User: The target is a Streptomyces anti-sigma factor antagonist.

Target sequence: MGAMMRHPTYDIRERTVNDNTVIELSGELDLMASTELVACLDAVCEAVPSRLVLDLRRVTFLDCSGLALLCRIRNRLAGGRGQLLLVLDDTRHRRLLRLTGLSDTFDIVTDVATALTRTSPPGRSDTSADGGI

Starting nanobody, numbered sequentially along the chain: QVQLQESGGGLVQPGGSLRLSCAASGRTFNTLAVSWFRQAPGKEREFVAVAFLVLGATFYADSVQGRFTVSRDDAKNTVYLQMNSLKPEDTAVYYCAILINVGPFGYETYWGQGTQVTVSS

Here is the predicted structure of the unmutated complex.
């Protein structure tokens, strides 16, 4: 009995697509999930040379602890280490971003294909296509 | 209901410092986050900083990272924005906003009236 029991309410999958790292999160990103994911996502951020796509479309619950985790990831990629794109189409989760003032902090698109074709934005207002929010 | 009042704004020279306060009154027990925004003349309101009460995490806009710090005094129901190394481009009306949980995915946001910060010689 050497391994701790995994939390059954969330899952994380990593894959590489067109030299991008894609992380799919699913389930409930509450305080427990967010705390448990820190070390894993820190390690992912260290390995990403340019772009991380975080697919949140299967996230069924996102609160401020989940937002704090997203902010941590963004901070670790800041300063030229890489770009973070969120794949997010749930209006409840987008509303939470708006209410906290974070809508313009993240590059948000509605599908992974769009995230993988996104050019680096020199200014977010110039990318009014799918990634402009 | 929640009421917010910002204070501590004023006129300061470039390189100077100010500390803004956001005092909250009313039902604040379910506070999830406190955000600071600013609006310069002729510009849209922009995000400055957020303090999440859970995990104690803070996050700052790139333009203020390393110069501004958010802190809390829970006994006074007050959040502070310490602004150091101020620049003329920091001139704006600064607003605090508080996010309160009112149920699953139920949120209410309350805004202060703003306090003017002017950075010029």
């Amino acid at each position: 009995m050497g391994a701790m029991m995994r939390h059954p309410t969330y899952d994380i999958r990593e894959r590489t697509v067109n030299d991008n790292t894609v992380i799919e999160l699913s389930g409930e990103l509450d305080l427990m999930a967010s705390t448990e994911l820190v070390a894993c996502l820190d390690a992912v951020c260290e390995a990403v040379p340019s772009r991380l796509v975080l697919d949140l479309r299967r996230v069924t619950f996102l609160d401020c602890s989940g937002l704090a985790l997203l902010c941590r990831i963004r901070n670790r990629l800041a300063g030229g280490r890489g770009q973070l794109l969120l794949v997010l189409d749930d209006t409840r989760h987008r509303r939470l971003l708006r209410l906290t003032g974070l809508s313009d902090t993240f590059d948000i698109v509605t599908d992974v294909a769009t995230a993988l074709t996104r050019t680096s934005p020199p200014g977010r207002s110039d990318t009014s296509a799918d990634g402009g929010i | 209901q929640v009421q917010l009042q910002e204070s501590g704004g004023g006129l300061v020279q470039p390189g100077g410092s100010l500390r803004l306060s956001c005092a909250a009154s009313g039902r604040t027990f379910n506070t999830l986050a406190v955000s600071w925004f600013r609006q310069a003349p002729g510009k849209e309101r922009e995000f400055v900083a957020v303090a999440f009460l859970v995990l104690g995490a803070t996050f700052y806009a790139d333009s203020v990272q390393g110069r501004f710090t958010v802190s809390r005094d829970d006994a006074k129901n007050t959040v502070y924005l310490q602004m150091n190394s101020l620049k003329p481009e920091d001139t704006a009306v600064y607003y605090c906003a508080i996010l309160i949980n009112v149920g699953p995915f139920g949120y209410e946001t309350y805004w202060g009236q703003g306090t003017q910060v002017t950075v010029s010689s």

Reply: All structures and binding effects described here are predicted, not measured.

User: Binder Phe52 in CDR2 touches target Cys64, Leu67, Ala68 and Cys71, while Thr109 in CDR3 grazes target Leu99. How does Phe52Met with Thr109Met change affinity?

Reply: It probably lowers it. Met109 rests against target Leu99, but Met52 misses Cys71, and binder Tyr107 loses its backbone hydrogen bond to target Arg95. An aromatic ring may cover the Cys64 helix better, though neither replacement is isolated.

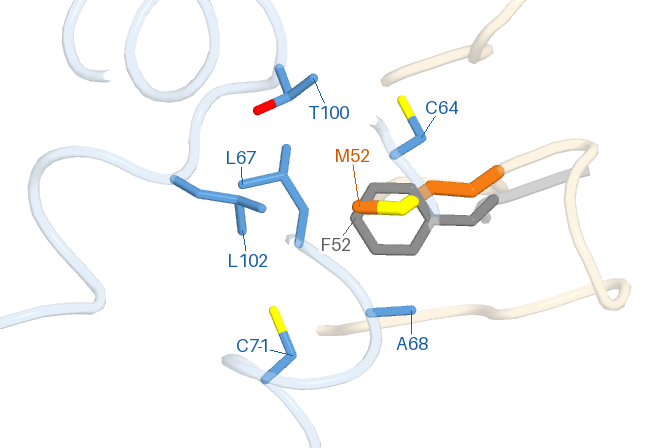
Phe52Met near target Cys64, Leu67, Ala68 and Cys71, with the old side chain gray, the new one orange and target residues blue. Throughout, dashed lines are the polar contacts of just the one model drawn; a bond that most other predictions lack is treated as absent in the text.

User: Ser35 in CDR1 hydrogen-bonds to the backbone of target Thr100. Does Ser35Pro enhance binding?

Reply: No, it reduces predicted binding. Proline touches Thr100 but cannot donate that bond, a likely cost. Binder Tyr107 also trades its bond with target Arg95 for one to the backbone of target Leu62.

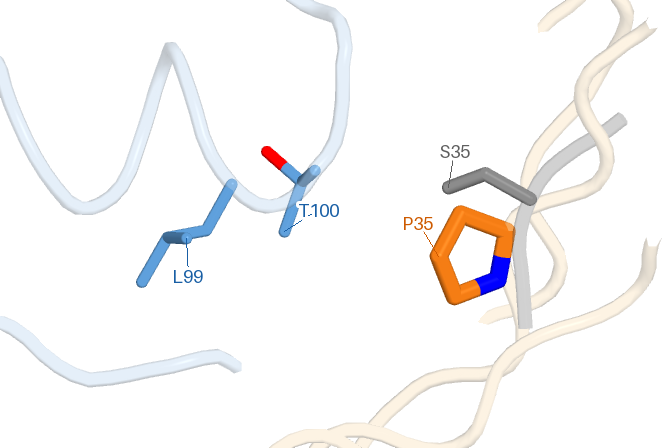
Ser35Pro beside target Leu99 and Thr100.

User: Binder Leu99 in CDR3 meets the target's own Leu99. Indicate whether Leu99Trp raises, lowers or preserves binding.

Reply: It lowers predicted binding sharply, and no reliable complex emerges. The bulky indole may not fit where the two leucines meet.

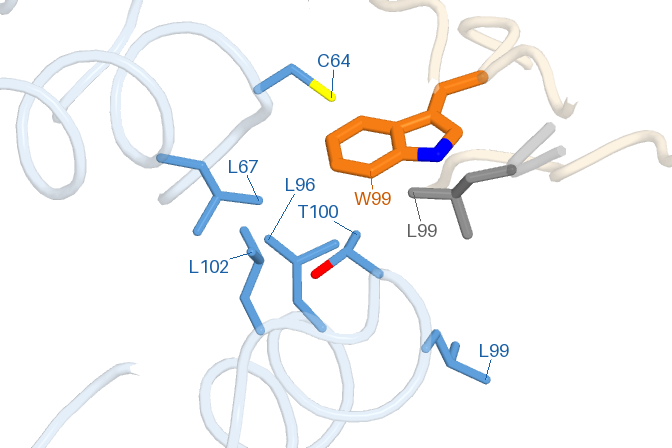
Leu99Trp near target Leu96, Leu99 and Thr100.

User: Binder Leu32 touches target Cys64, and Tyr107 lies against target Leu96 and Leu99. How do Leu32Pro and Tyr107Phe, together with Phe52Val and Thr109Phe, change affinity?

Reply: They probably lower it greatly. The mutant cannot be placed with confidence. Proline might distort CDR1 and valine might leave a gap, but the effects cannot be separated.

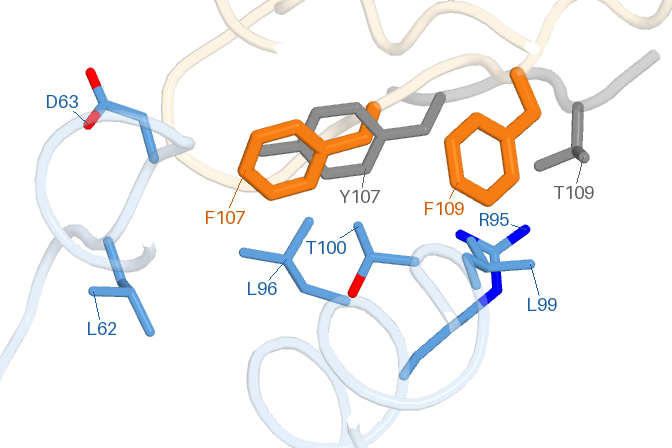
Tyr107Phe and Thr109Phe near target Arg95, Leu96 and Leu99.

User: Binder Val54 skims target Leu31 and Ser65, while binder Phe105 contacts target Phe61, Arg92 and His93. Does combining Val54Leu, Phe105Gly, Tyr107Glu and Thr109Glu enhance binding?

Reply: No, predicted binding falls. Leu54 fits closer to Leu31 and Ser65, but Gly105 has no lasting contact, and both glutamates only brush the target. Binder Asp62 also loses its salt bridge to target Arg74. Thinner CDR3 contact overall may contribute.

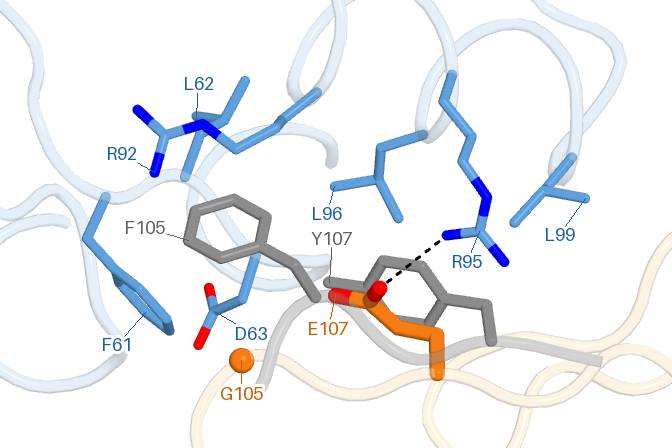
Tyr107Glu and Phe105Gly near target Phe61, Arg92, Arg95 and Leu96.

User: Binder Ala33 grazes target Cys64 and Thr100, and binder Phe59 sits among target Cys71, Arg74, Asn75, Leu102 and Thr105. Do Ala33Leu, Phe52Arg, Phe59Leu and Tyr107Trp together raise, lower or preserve binding?

Reply: They lower predicted binding severely, leaving no trustworthy pose. Burying arginine against a largely nonpolar helix face is one of several possible causes.

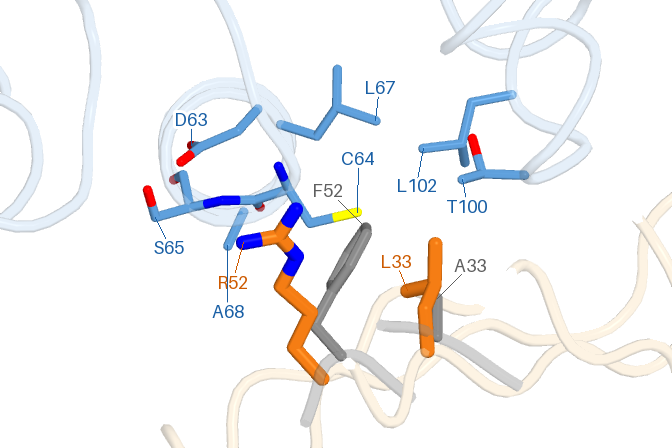
Phe52Arg and Ala33Leu, laid onto the earlier design's pose, near target Cys64, Leu67 and Thr100.

User: How does Ser35Gly, at the serine bonded to target Thr100, change affinity?

Reply: It probably lowers it greatly, and the binding geometry becomes uncertain. Glycine and proline both lack serine's hydroxyl, which suggests that its hydrogen bond matters.

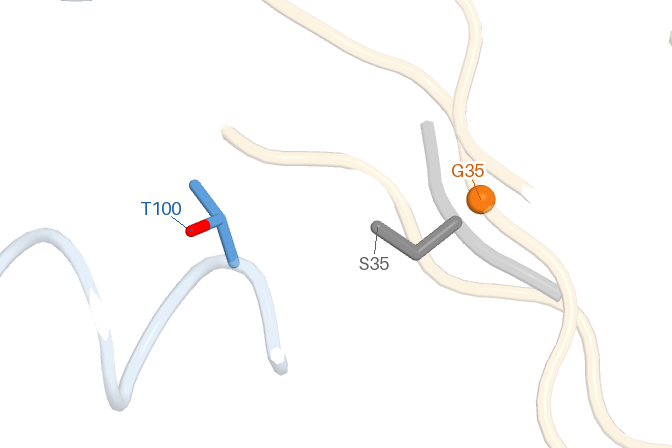
Ser35Gly beside target Thr100.

User: In CDR2, Leu55 touches target Leu31, and Ala57 just reaches target Ala68. Does Leu55Gln with Ala57Gly enhance binding?

Reply: No, predicted binding is essentially unaltered, so neither is kept. Gln55 still meets Leu31, and Gly57 gives up a contact that was probably too light to matter.

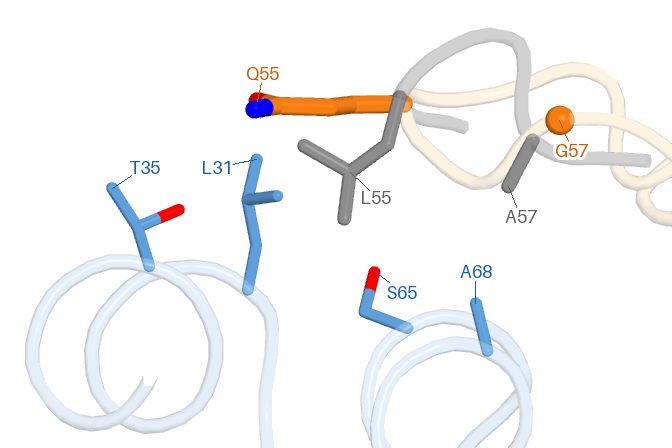
Leu55Gln and Ala57Gly near target Leu31, Ser65 and Ala68.

User: Binder Phe59 covers the patch around target Cys71, and binder Leu99 meets target Leu99. Indicate whether Phe59Tyr with Leu99Met raises, lowers or preserves binding.

Reply: The pair lowers predicted binding steeply, with no dependable complex to inspect. The added hydroxyl may crowd its site, or flexible methionine may fit less well than branched leucine.

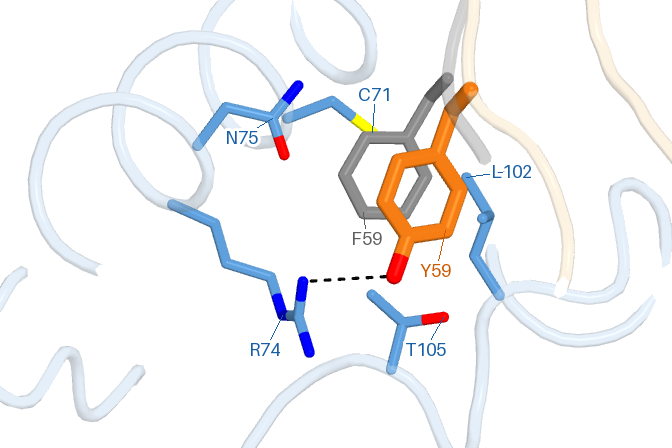
Phe59Tyr among target Cys71, Arg74, Asn75, Leu102 and Thr105.

User: How does Phe105Gly alone, removing the ring against target Phe61, Arg92 and His93, change affinity?

Reply: It probably leaves it about unchanged, and the starting design remains the incumbent. Those contacts vanish, so they apparently contribute little. The earlier loss in a mutant containing Phe105Gly likely involves its other replacements.

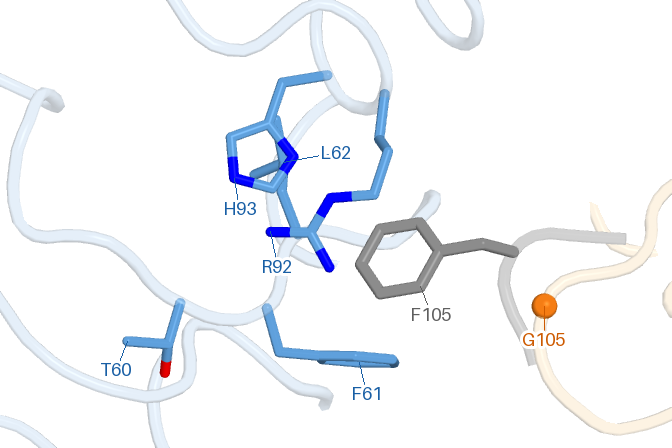
Phe105Gly near target Phe61, Arg92 and His93.

User: Binder Ala57 grazes target Ala68, while Tyr107 bonds to target Arg95 and covers Leu96 and Leu99 on the same helix. Does Ala57Phe with Tyr107Glu enhance binding?

Reply: Yes, it enhances predicted binding, and this mutant becomes the incumbent. Phe57 spans target Ala68 and Cys71, while Glu107 keeps the backbone bond but leaves the leucines. Binder Val50 gains target Leu102, and Leu55 leaves target Leu31. The added aromatic surface plausibly helps, as might a negative charge near Arg95.

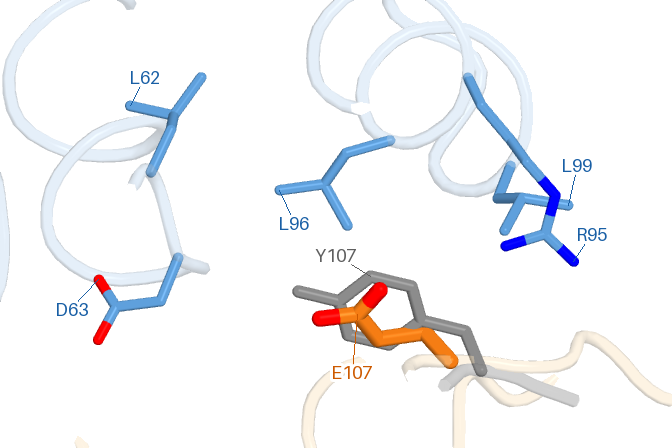
Tyr107Glu near target Arg95, Leu96 and Leu99.

User: In this incumbent, binder Leu99 still meets target Leu99. Does Leu99Lys raise, lower or preserve binding?

Reply: It lowers predicted binding drastically, and no convincing pose remains. Lysine would bring charge into a greasy contact. Taken with tryptophan, it suggests that both size and nonpolar character matter here.

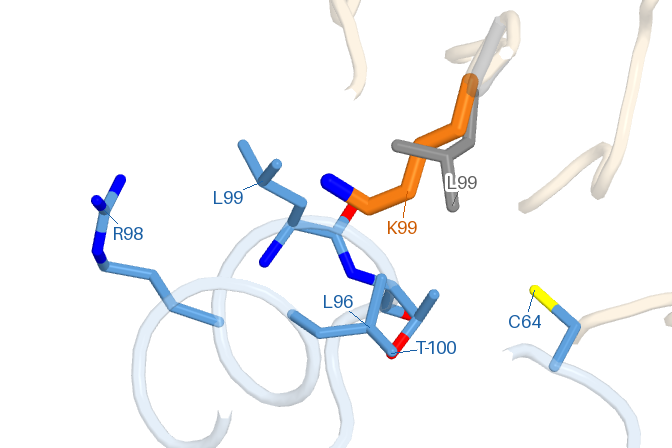
Leu99Lys, laid onto the earlier design's pose, near target Leu96, Arg98 and Leu99.

User: Binder Phe52 and Phe57 both touch target Ala68 and Cys71. How does Phe52Ile with Phe57Val change affinity?

Reply: It probably lowers it greatly. Both smaller residues keep Ala68 but lose Cys71, and binder Asp62 loses its salt bridge. Binder Leu32 and Leu55 regain target Cys64 and Leu31, respectively, which apparently cannot make up for the rings' reach.

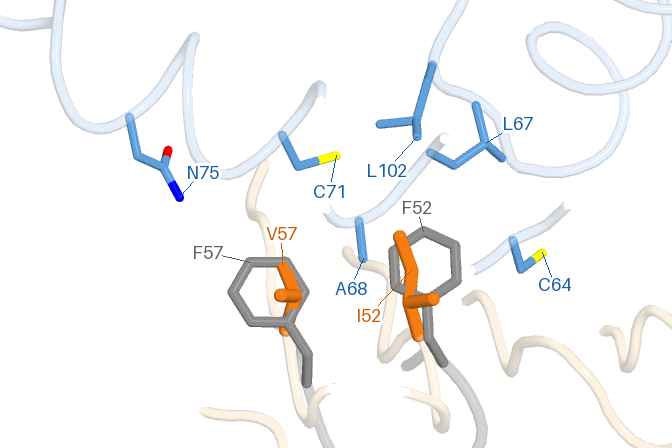
Phe52Ile and Phe57Val near target Cys64, Leu67, Ala68 and Cys71.

User: Binder Leu55 now rests on target Ser65. Does Leu55Glu enhance binding?

Reply: Yes, predicted binding improves, and Glu55 joins the incumbent. It hydrogen-bonds to both the backbone and side chain of Ser65 and touches target Ala68. Those bonds, which a leucine side chain cannot make, likely explain the gain. The earlier glutamine, in a different CDR2 context, shows neither.

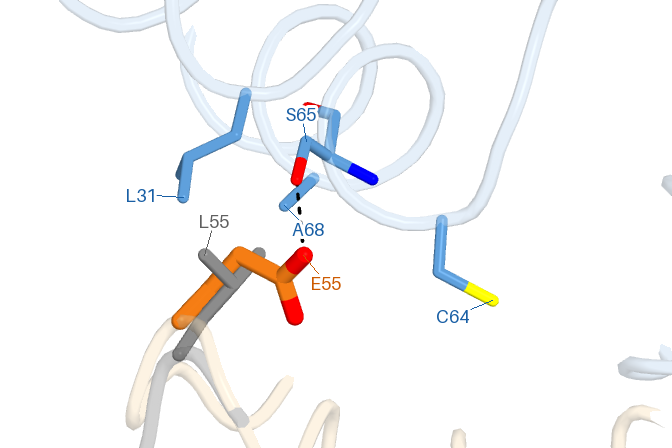
Leu55Glu near target Ser65 and Ala68.

User: Binder Thr109 only brushes target Leu99. Indicate whether Thr109Gln raises, lowers or preserves binding.

Reply: It roughly preserves predicted binding and is not kept. Gln109 lies against that leucine and hydrogen-bonds to its backbone, but the cost of ordering and desolvating glutamine may cancel the benefit.

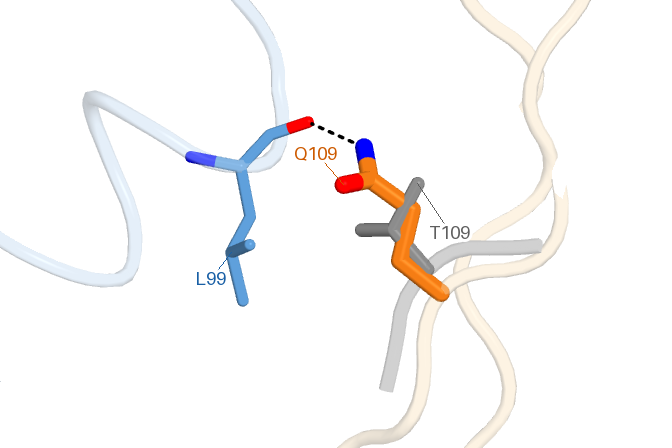
Thr109Gln beside target Leu99.

User: Binder Thr31, Asn101 and Pro104 make no consistent target contact, while Glu107 now has a salt bridge as well as its backbone bond to target Arg95. How do Thr31Ala, Asn101Gln, Pro104Arg and Glu107Tyr together change affinity?

Reply: They probably raise it, and all are carried forward. Arg104 forms a salt bridge with target Glu28 and, along with binder Phe105, touches target Phe61. Tyr107 gives up Arg95 for target Leu96 and Leu99. Ala31 and Gln101 stay clear, and binder Val50 loses target Leu102. The new charge pair and restored leucine cover are plausible contributors, though neither is isolated.

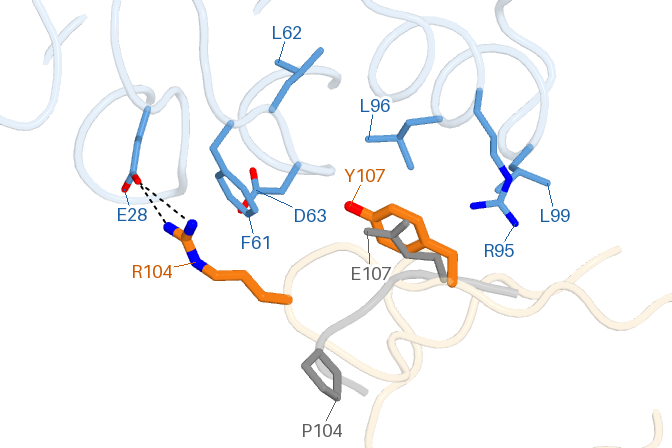
Glu107Tyr and Pro104Arg near target Glu28, Phe61, Arg95, Leu96 and Leu99.

User: Binder Leu32 touches target Cys64. Does Leu32Lys enhance binding?

Reply: No, predicted binding is about the same, so Leu32 stays. Lysine keeps the Cys64 contact, perhaps through its hydrocarbon stem, and binder Val50 regains target Leu102.

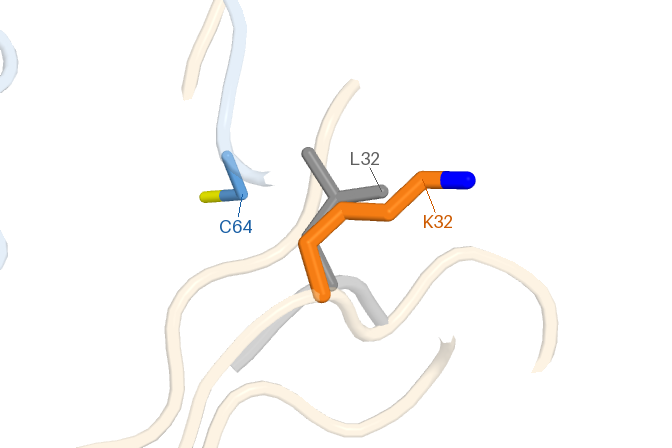
Leu32Lys beside target Cys64.

User: Which design is best overall?

Reply: The incumbent, which is predicted to bind far better than the start and has a confidently modelled interface. It carries Thr31Ala, Leu55Glu, Ala57Phe, Asn101Gln and Pro104Arg, with position 107 back to tyrosine.

Final sequence: QVQLQESGGGLVQPGGSLRLSCAASGRTFNALAVSWFRQAPGKEREFVAVAFLVEGFTFYADSVQGRFTVSRDDAKNTVYLQMNSLKPEDTAVYYCAILIQVGRFGYETYWGQGTQVTVSS

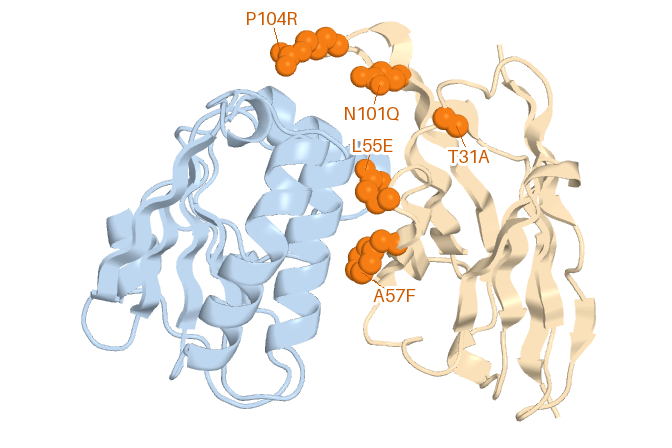
The final complex, with the target pale blue, the binder pale orange and side chains that differ from the start as orange spheres.

User: What does this target want from a binder?

Reply: The predictions favor aromatic cover of the target helix from Cys64 to Asn75, supplied by binder Phe52, Phe57 and Phe59, although that evidence comes from combined replacements. Single replacements support a small hydrogen-bond donor, serine, at binder position 35, a medium nonpolar leucine at 99, and a glutamate at 55 to accept bonds from target Ser65.

Around these, framework Phe37 and Phe47 meet target Gly101, and binder Asp62 and Arg104 pair with target Arg74 and Glu28, respectively. Binder position 107 appears in improved mutants as either tyrosine or glutamate, while Leu32Lys, Phe105Gly and Thr109Gln change little, so contacts gained or lost need not shift predicted affinity.

The predictions argue against removing the Ser35 hydroxyl, putting bulk or positive charge at binder position 99, and shrinking the rings at 52 and 57 together.